A binder for this site on the ribosomal silencing factor RsfS from Opitutae has to cover an exposed hydrophobic surface, spread over a sheet and an adjoining helical region, while also meeting loops full of aspartates, serines and backbone groups that would otherwise bond with water. Nothing here has been measured: the structures and the effects on binding are all computed.

Target sequence: MSEEKNILNDLGEVKEELKLIIEVLEDKKGNDIRIFDIREQSSVTDFVILVSAISEPHAKALKINLDKMIQEKGIPVIGNDNESSSGWMVLDAFNFMVHIQTTEMRSFYELEELWKDAVEVDFS

Starting minibinder, 93 residues: DDEEEEERQMEILFDIIEAAIKEIRELVKGVDNRESERKVFHKLIAKVRKEASEINPDYAALAQIAVMVLADNDDEKSRKKIAKLLELARELR

The two are predicted to dock like this:
Amino acid sequence: MSEEKNILNDLGEVKEELKLIIEVLEDKKGNDIRIFDIREQSSVTDFVILVSAISEPHAKALKINLDKMIQEKGIPVIGNDNESSSGWMVLDAFNFMVHIQTTEMRSFYELEELWKDAVEVDFS
Amino acid sequence: DDEEEEERQMEILFDIIEAAIKEIRELVKGVDNRESERKVFHKLIAKVRKEASEINPDYAALAQIAVMVLADNDDEKSRKKIAKLLELARELR
Repeated sequence: MSEEKNILNDLGEVKEELKLIIEVLEDKKGNDIRIFDIREQSSVTDFVILVSAISEPHAKALKINLDKMIQEKGIPVIGNDNESSSGWMVLDAFNFMVHIQTTEMRSFYELEELWKDAVEVDFS
Repeated sequence: DDEEEEERQMEILFDIIEAAIKEIRELVKGVDNRESERKVFHKLIAKVRKEASEINPDYAALAQIAVMVLADNDDEKSRKKIAKLLELARELR
């Protein structure tokens, strides 16, 4: 059953915003991007995106470029961690939450386990 | 002393998370559409992130995840997952 593919195709505007987020992360060399569709599990948001950075400066660059794209496209931003010093930043764009972590933080917390039963979106 | 301070910070962080979940439950009682309900969630998550960051900037993302997960499903399994994340944060410090 190909419900995962059909769910993404039915998103419309949300799919377009998701594409923009992923394009920024890929263009700025974010690693190990994983996308969880949690609409069936959560009332808080629709998608959680995890991305790894090789260093804290790289994580900041990913965050800065996401913020720039979000502002340019008029996507709502609710919460923003501009002062994080630990290599873990979160962008809350209402229907999307992006967790940017250094590789060390990604391996240490293993946030994927929170959403192991969710539908995972494949953008490769 | 450092271990006592970290334990106190974790207790305060947990209290912030619990207070936020309780407030979310109260605020959504009168809300009858999904977008308005989601706005309540995100308002309280933003508040918790700020309060957690005042304790320790490294706790902001943890507090956000904790409120998000428990606002959706506050059961023992979810609480164990959150407790594990909080303990990992304590160990890192």

The binder's helix 2 lies along the target's loops, helix 3 crosses the sheet, and helix 4 meets the helical region. Each round mutates the incumbent, meaning the best binder so far.

Round 1 is A61W, which in silico should lower affinity for the target. The binder's Ala61, on helix 3, rests against target Trp88. Tryptophan also reaches target Asp81 and Val90, but its binder neighbours Asp58 and Gln64 lose their packing on target Ser86 and Val90, respectively. The indole probably crowds a place where the helix sits close, and alanine stays.

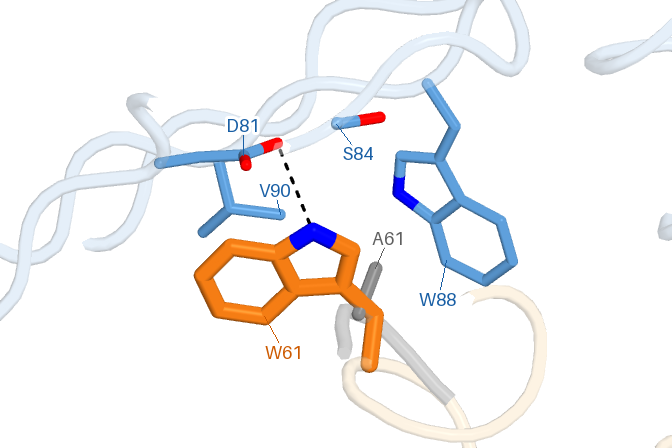
A61W beside target Asp81, Trp88 and Val90, with the old side chain gray, the new one orange and target residues blue. Only one of the repeated predictions is pictured each time, with dashes for its possible hydrogen bonds; only those that persist from model to model count as bonds in the text.

Round 2 pairs R38F with L62I, and the model flags a possible affinity loss. On helix 2, binder Arg38 forms a salt bridge with target Asp46 and hydrogen bonds to target Asn95 and the backbone of Ser43 and Val44. Phenylalanine covers much the same surface without those bonds. On helix 3, binder Ile62 keeps the leucine's contact with target Trp88 but misses Tyr109. Either mutation could be responsible, and neither is kept.

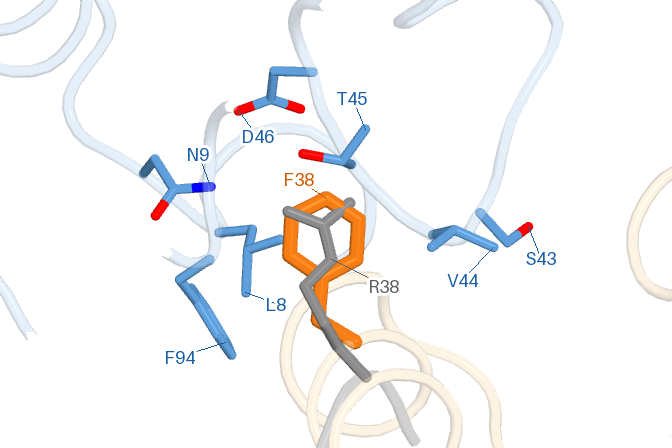
R38F among target Ser43, Val44, Thr45, Asp46 and Phe94.

Round 3 combines A61S and L62R, which our computational screen predicts will weaken binding greatly. Binder Ser61 leaves target Trp88 for Val90 and a hydrogen bond to Asp81, while binder Arg62 lies on target Trp88 and bonds to Tyr109. The new bonds may not repay the cost of taking polar groups out of water, though the two effects cannot be separated.

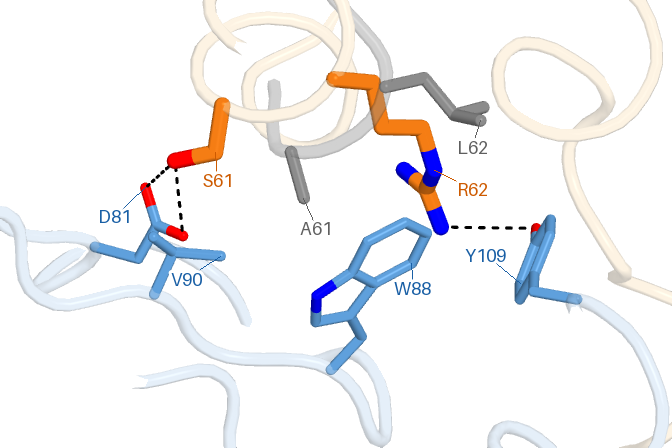
A61S and L62R with target Asp81, Trp88, Val90 and Tyr109.

In round 4, with L85K, the binder's predicted hold on the target is about unchanged. The leucine on helix 4 touches target Tyr109, Leu111 and Leu114. Lysine gives up Leu111, but gains a salt bridge to target Glu113 and hydrogen bonds to the target backbone at Tyr109 and Glu110. It looks like an even trade, and the incumbent keeps leucine.

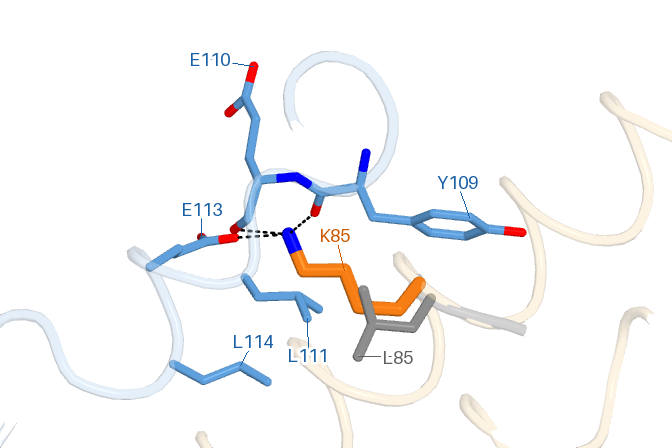
L85K near target Tyr109, Glu110, Leu111, Glu113 and Leu114.

Round 5 applies D58E, and binding is expected to be maintained. Binder Asp58, on helix 3, sits against target Ser86 and bonds to its backbone, whereas the longer glutamate finds no lasting partner. That interaction apparently contributes little, but with no gain the aspartate remains.

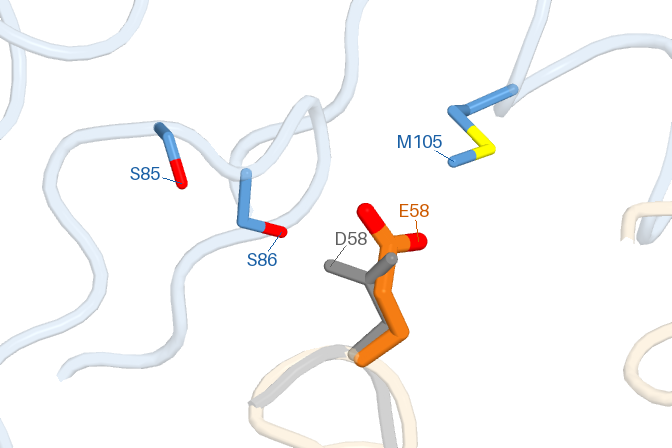
D58E alongside target Ser85, Ser86 and Met105.

Round 6 tries F41K, which in silico should leave affinity much as it is. The phenylalanine on helix 2 lies over target Ser43 and Val44. Lysine still touches Val44 and makes a hydrogen bond to Ser43, so its hydrocarbon stem and polar tip seem an adequate substitute for the ring. The incumbent stands.

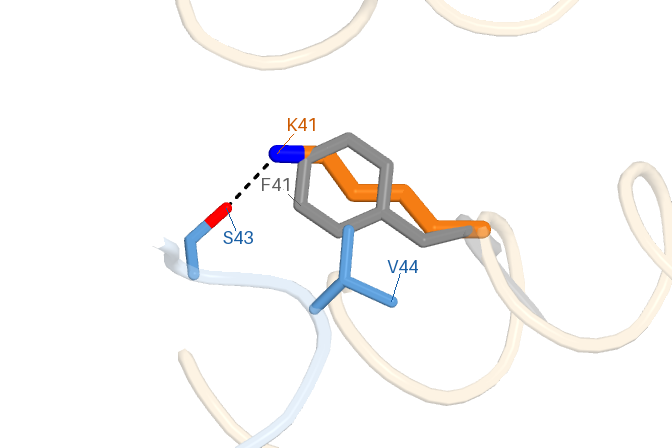
F41K next to target Ser43 and Val44.

Round 7, R38L, is flagged for a possible large loss of predicted affinity. Leucine retains contact with target Val44 and Phe94 but cannot make the arginine's hydrogen bonds or salt bridge. Binder Arg34 picks up target Asp46 without rescuing the result, which suggests that a nearby positive charge cannot replace a guanidinium group seated in the loop.

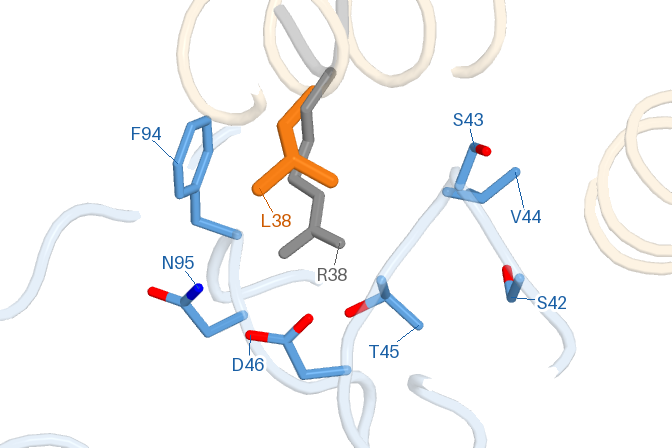
R38L with the target's Ser42 to Asp46 loop, Phe94 and Asn95.

Round 8 brings I65G, and the screen predicts much weaker binding. From helix 3, binder Ile65 nestles against target His99, Leu111 and Leu114, while glycine makes no persistent contact. The likely cost is a gap in the middle of the interface, perhaps compounded by glycine's tendency to destabilize helices.

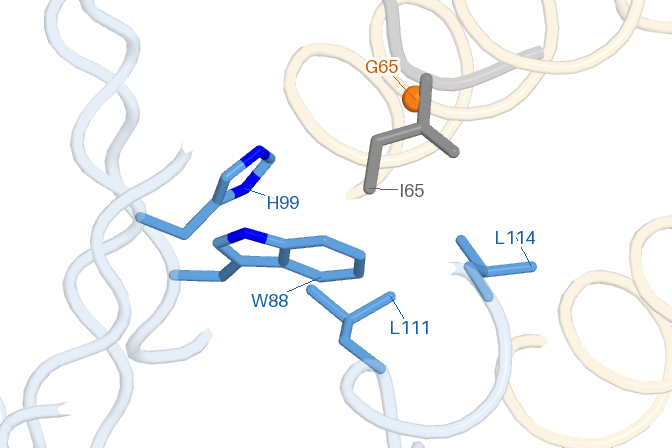
I65G facing target Trp88, His99, Leu111 and Leu114.

In round 9, with F41Q and I65K, the modelled hold loosens sharply. Binder Gln41 keeps only target Ser43. Binder Lys65 leaves the isoleucine's partners for target Trp88, Val90 and a salt bridge with Asp81, and the whole binder shifts, separating its Ala61 from Trp88. A charge may be unwelcome by the target's leucines, although the glutamine could share the blame.

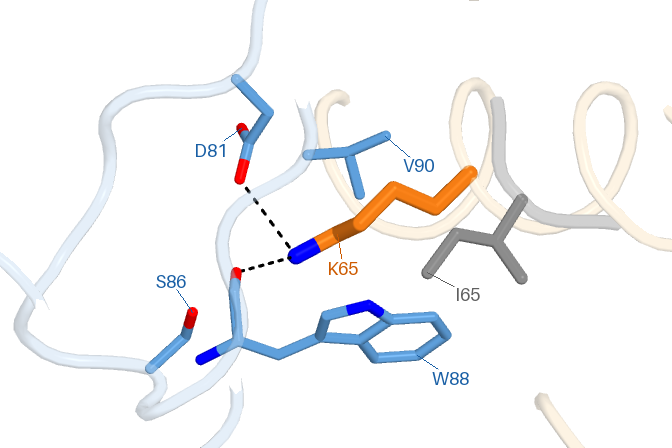
I65K with target Asp81, Ser86, Trp88 and Val90, the old binder overlaid on the new pose.

Round 10 applies F41S and D72Y, and binding is expected to be reduced. Binder Ser41 only grazes target Val44. On helix 3, binder Asp72 has hydrogen bonds to target Ser42 and the Ser43 backbone; tyrosine lies along that loop but makes neither. Lost bonds, lost packing or both could explain it, and the pair is dropped.

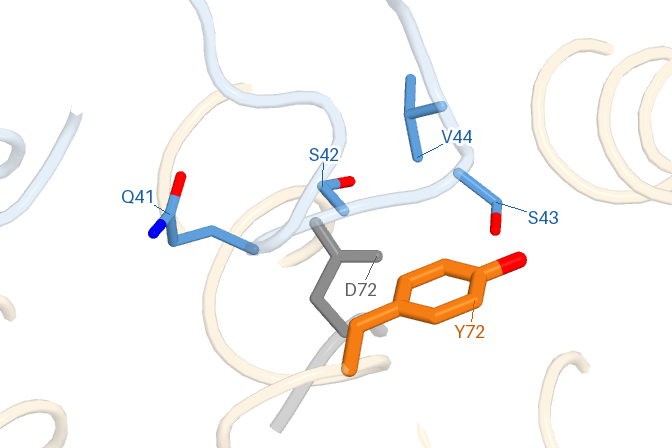
D72Y beside target Gln41, Ser42, Ser43 and Val44.

Round 11 joins R38L to V69R, which in silico should lower affinity substantially. Of the original arginine's partners, binder Leu38 now touches only target Val44. Binder position 69, on helix 3, just brushes target Leu114 as either valine or arginine. Since R38L alone gives a large predicted loss, it is probably enough to account for this one.

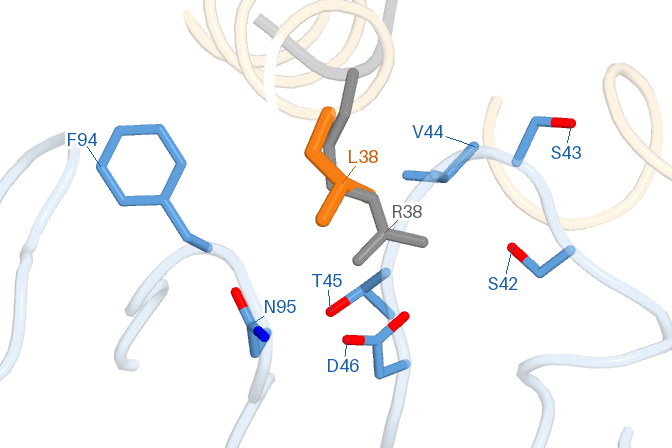
R38L amid target Ser43, Val44, Asp46, Phe94 and Asn95.

Round 12 is R49K, and the model flags a possible affinity gain. The arginine on helix 2 lies along target Gly79, Asn80 and Asp81, bonding to the Asn80 backbone and pairing with Asp81. Lysine keeps just the salt bridge in this comparison, so the contacts do not explain the improvement. R49K is carried forward in the new incumbent.

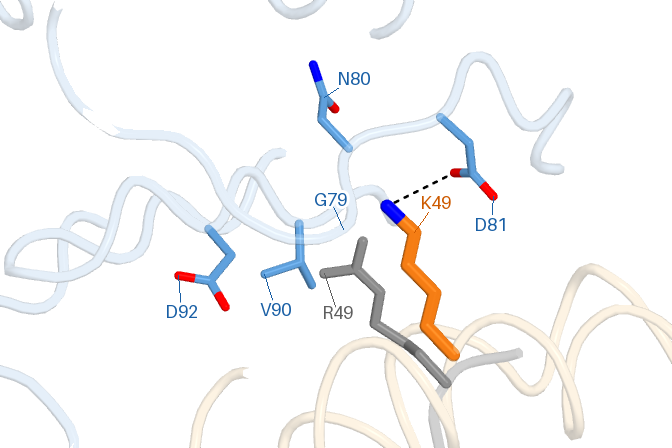
R49K near target Gly79, Asn80, Asp81 and Asp92.

Round 13 tests M68F, which the screen predicts will leave binding about the same. Binder Met68, on helix 3, sits in a hydrophobic pocket against target Val44 and Trp115. Phenylalanine touches these along with target Ile38, Thr45, Val48 and Met97. There seems to be room for a ring, but more contact brings no computed benefit, and methionine stays.

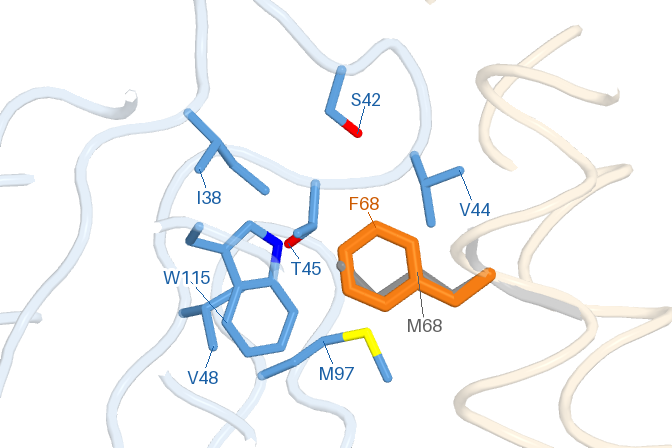
M68F surrounded by target Ile38, Val44, Val48, Met97 and Trp115.

In round 14, with R34P and I65T, the predicted hold tightens. On helix 2, proline removes binder Arg34's hydrogen bond to the target Ser42 backbone and finds no stable contact. The incumbent's Ile65 touches target Trp88, His99, Leu111, Leu114 and Trp115; threonine, also beta-branched but smaller, keeps Trp88 and His99. Meanwhile binder Lys77 gains a salt bridge to target Asp117, and binder Leu85 regains target Leu114, lost with R49K. Helix 4 may be settling better, but neither mutation can be credited alone. Both enter the incumbent.

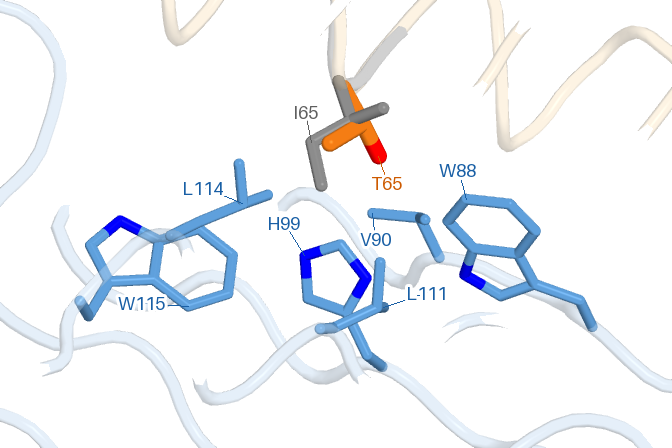
I65T with target Trp88, His99, Leu111, Leu114 and Trp115.

Round 15 applies L62R and M68I, and binding is expected to be greatly reduced. Binder Arg62 stays on target Trp88 and again bonds to Tyr109. Binder Ile68 keeps target Val44 and Met97 but falls short of Trp115, and helix 4 loses both the Asp117 salt bridge and Leu85's packing on the target's leucines. L62R now figures in two large predicted losses, which makes it suspect, though neither isolates it. The incumbent is retained.

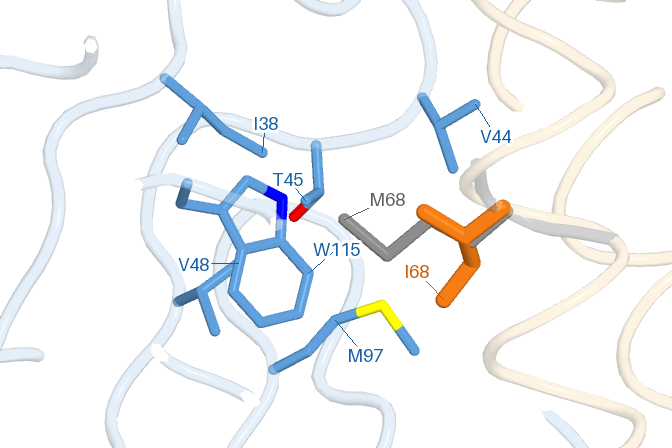
M68I among target Val44, Val48, Met97 and Trp115.

Round 16 combines H42L and A61S, which in silico should lower affinity. Binder His42, on helix 2, bonds to target Asp92 and the backbone of Val44 and Phe94, whereas leucine merely leans on target Ile78 and Phe94. Binder Ser61 gains a bond to the target Trp88 backbone but loses Met89, and binder Lys49 switches from target Asp81 to Asp92. Losing the histidine's bonds is a plausible cause, though the serine may contribute. Neither is kept.

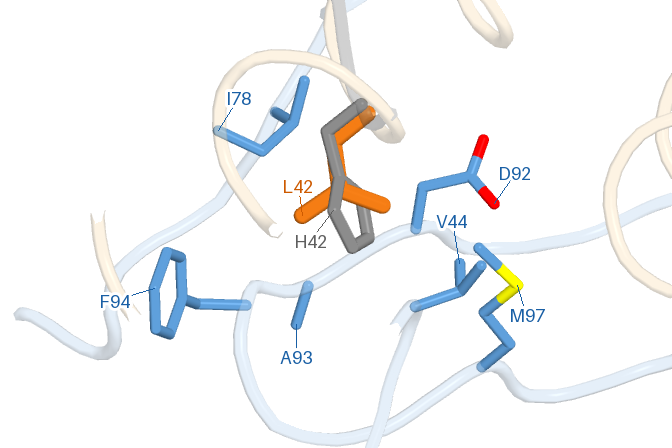
H42L beside target Val44, Ile78, Asp92 and Phe94.

The best design overall carries R34P, R49K and I65T. It is predicted to bind far better than the starting design, and its interface is modelled with confidence.

Final sequence: DDEEEEERQMEILFDIIEAAIKEIRELVKGVDNPESERKVFHKLIAKVKKEASEINPDYAALAQTAVMVLADNDDEKSRKKIAKLLELARELR

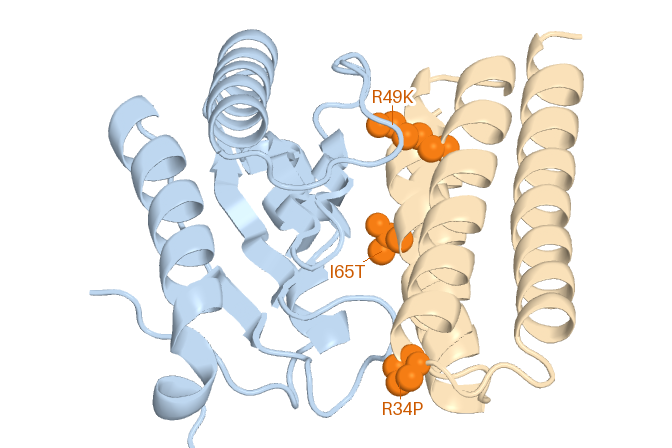
The final complex, with the target pale blue, the binder pale orange and the side chains from R34P, R49K and I65T as orange spheres.

Against the target's loops, the predictions favor well-placed polar groups. The clearest case is binder Arg38, which engages target Asp46, Asn95 and the nearby backbone together. Lysine is preferred to arginine at binder position 49, opposite target Asp81. Binder His42 and Asp72 also look worth keeping for their hydrogen bonds, although that evidence comes from paired mutations.

Over the sheet, the predictions favor uncharged side chains sized to the space. On the binder, that means alanine at 61 and leucine at 62 against target Trp88, threonine at 65 (tested together with proline at 34) against target His99, and methionine or phenylalanine at 68 reaching target Trp115. The leucines of helix 4 cover the target's helical region, with binder Lys77 pairing with target Asp117. Binder positions 41 and 85 accept lysine, and 58 accepts glutamate, with little predicted change.

The predictions argue against a hydrophobic replacement at binder position 38, tryptophan at 61 and glycine at 65, and less directly against serine at 61 or a positive charge at 62 or 65. They favor preserving the hydrogen bonds to the loops and the close fit over the sheet above simply adding contacts.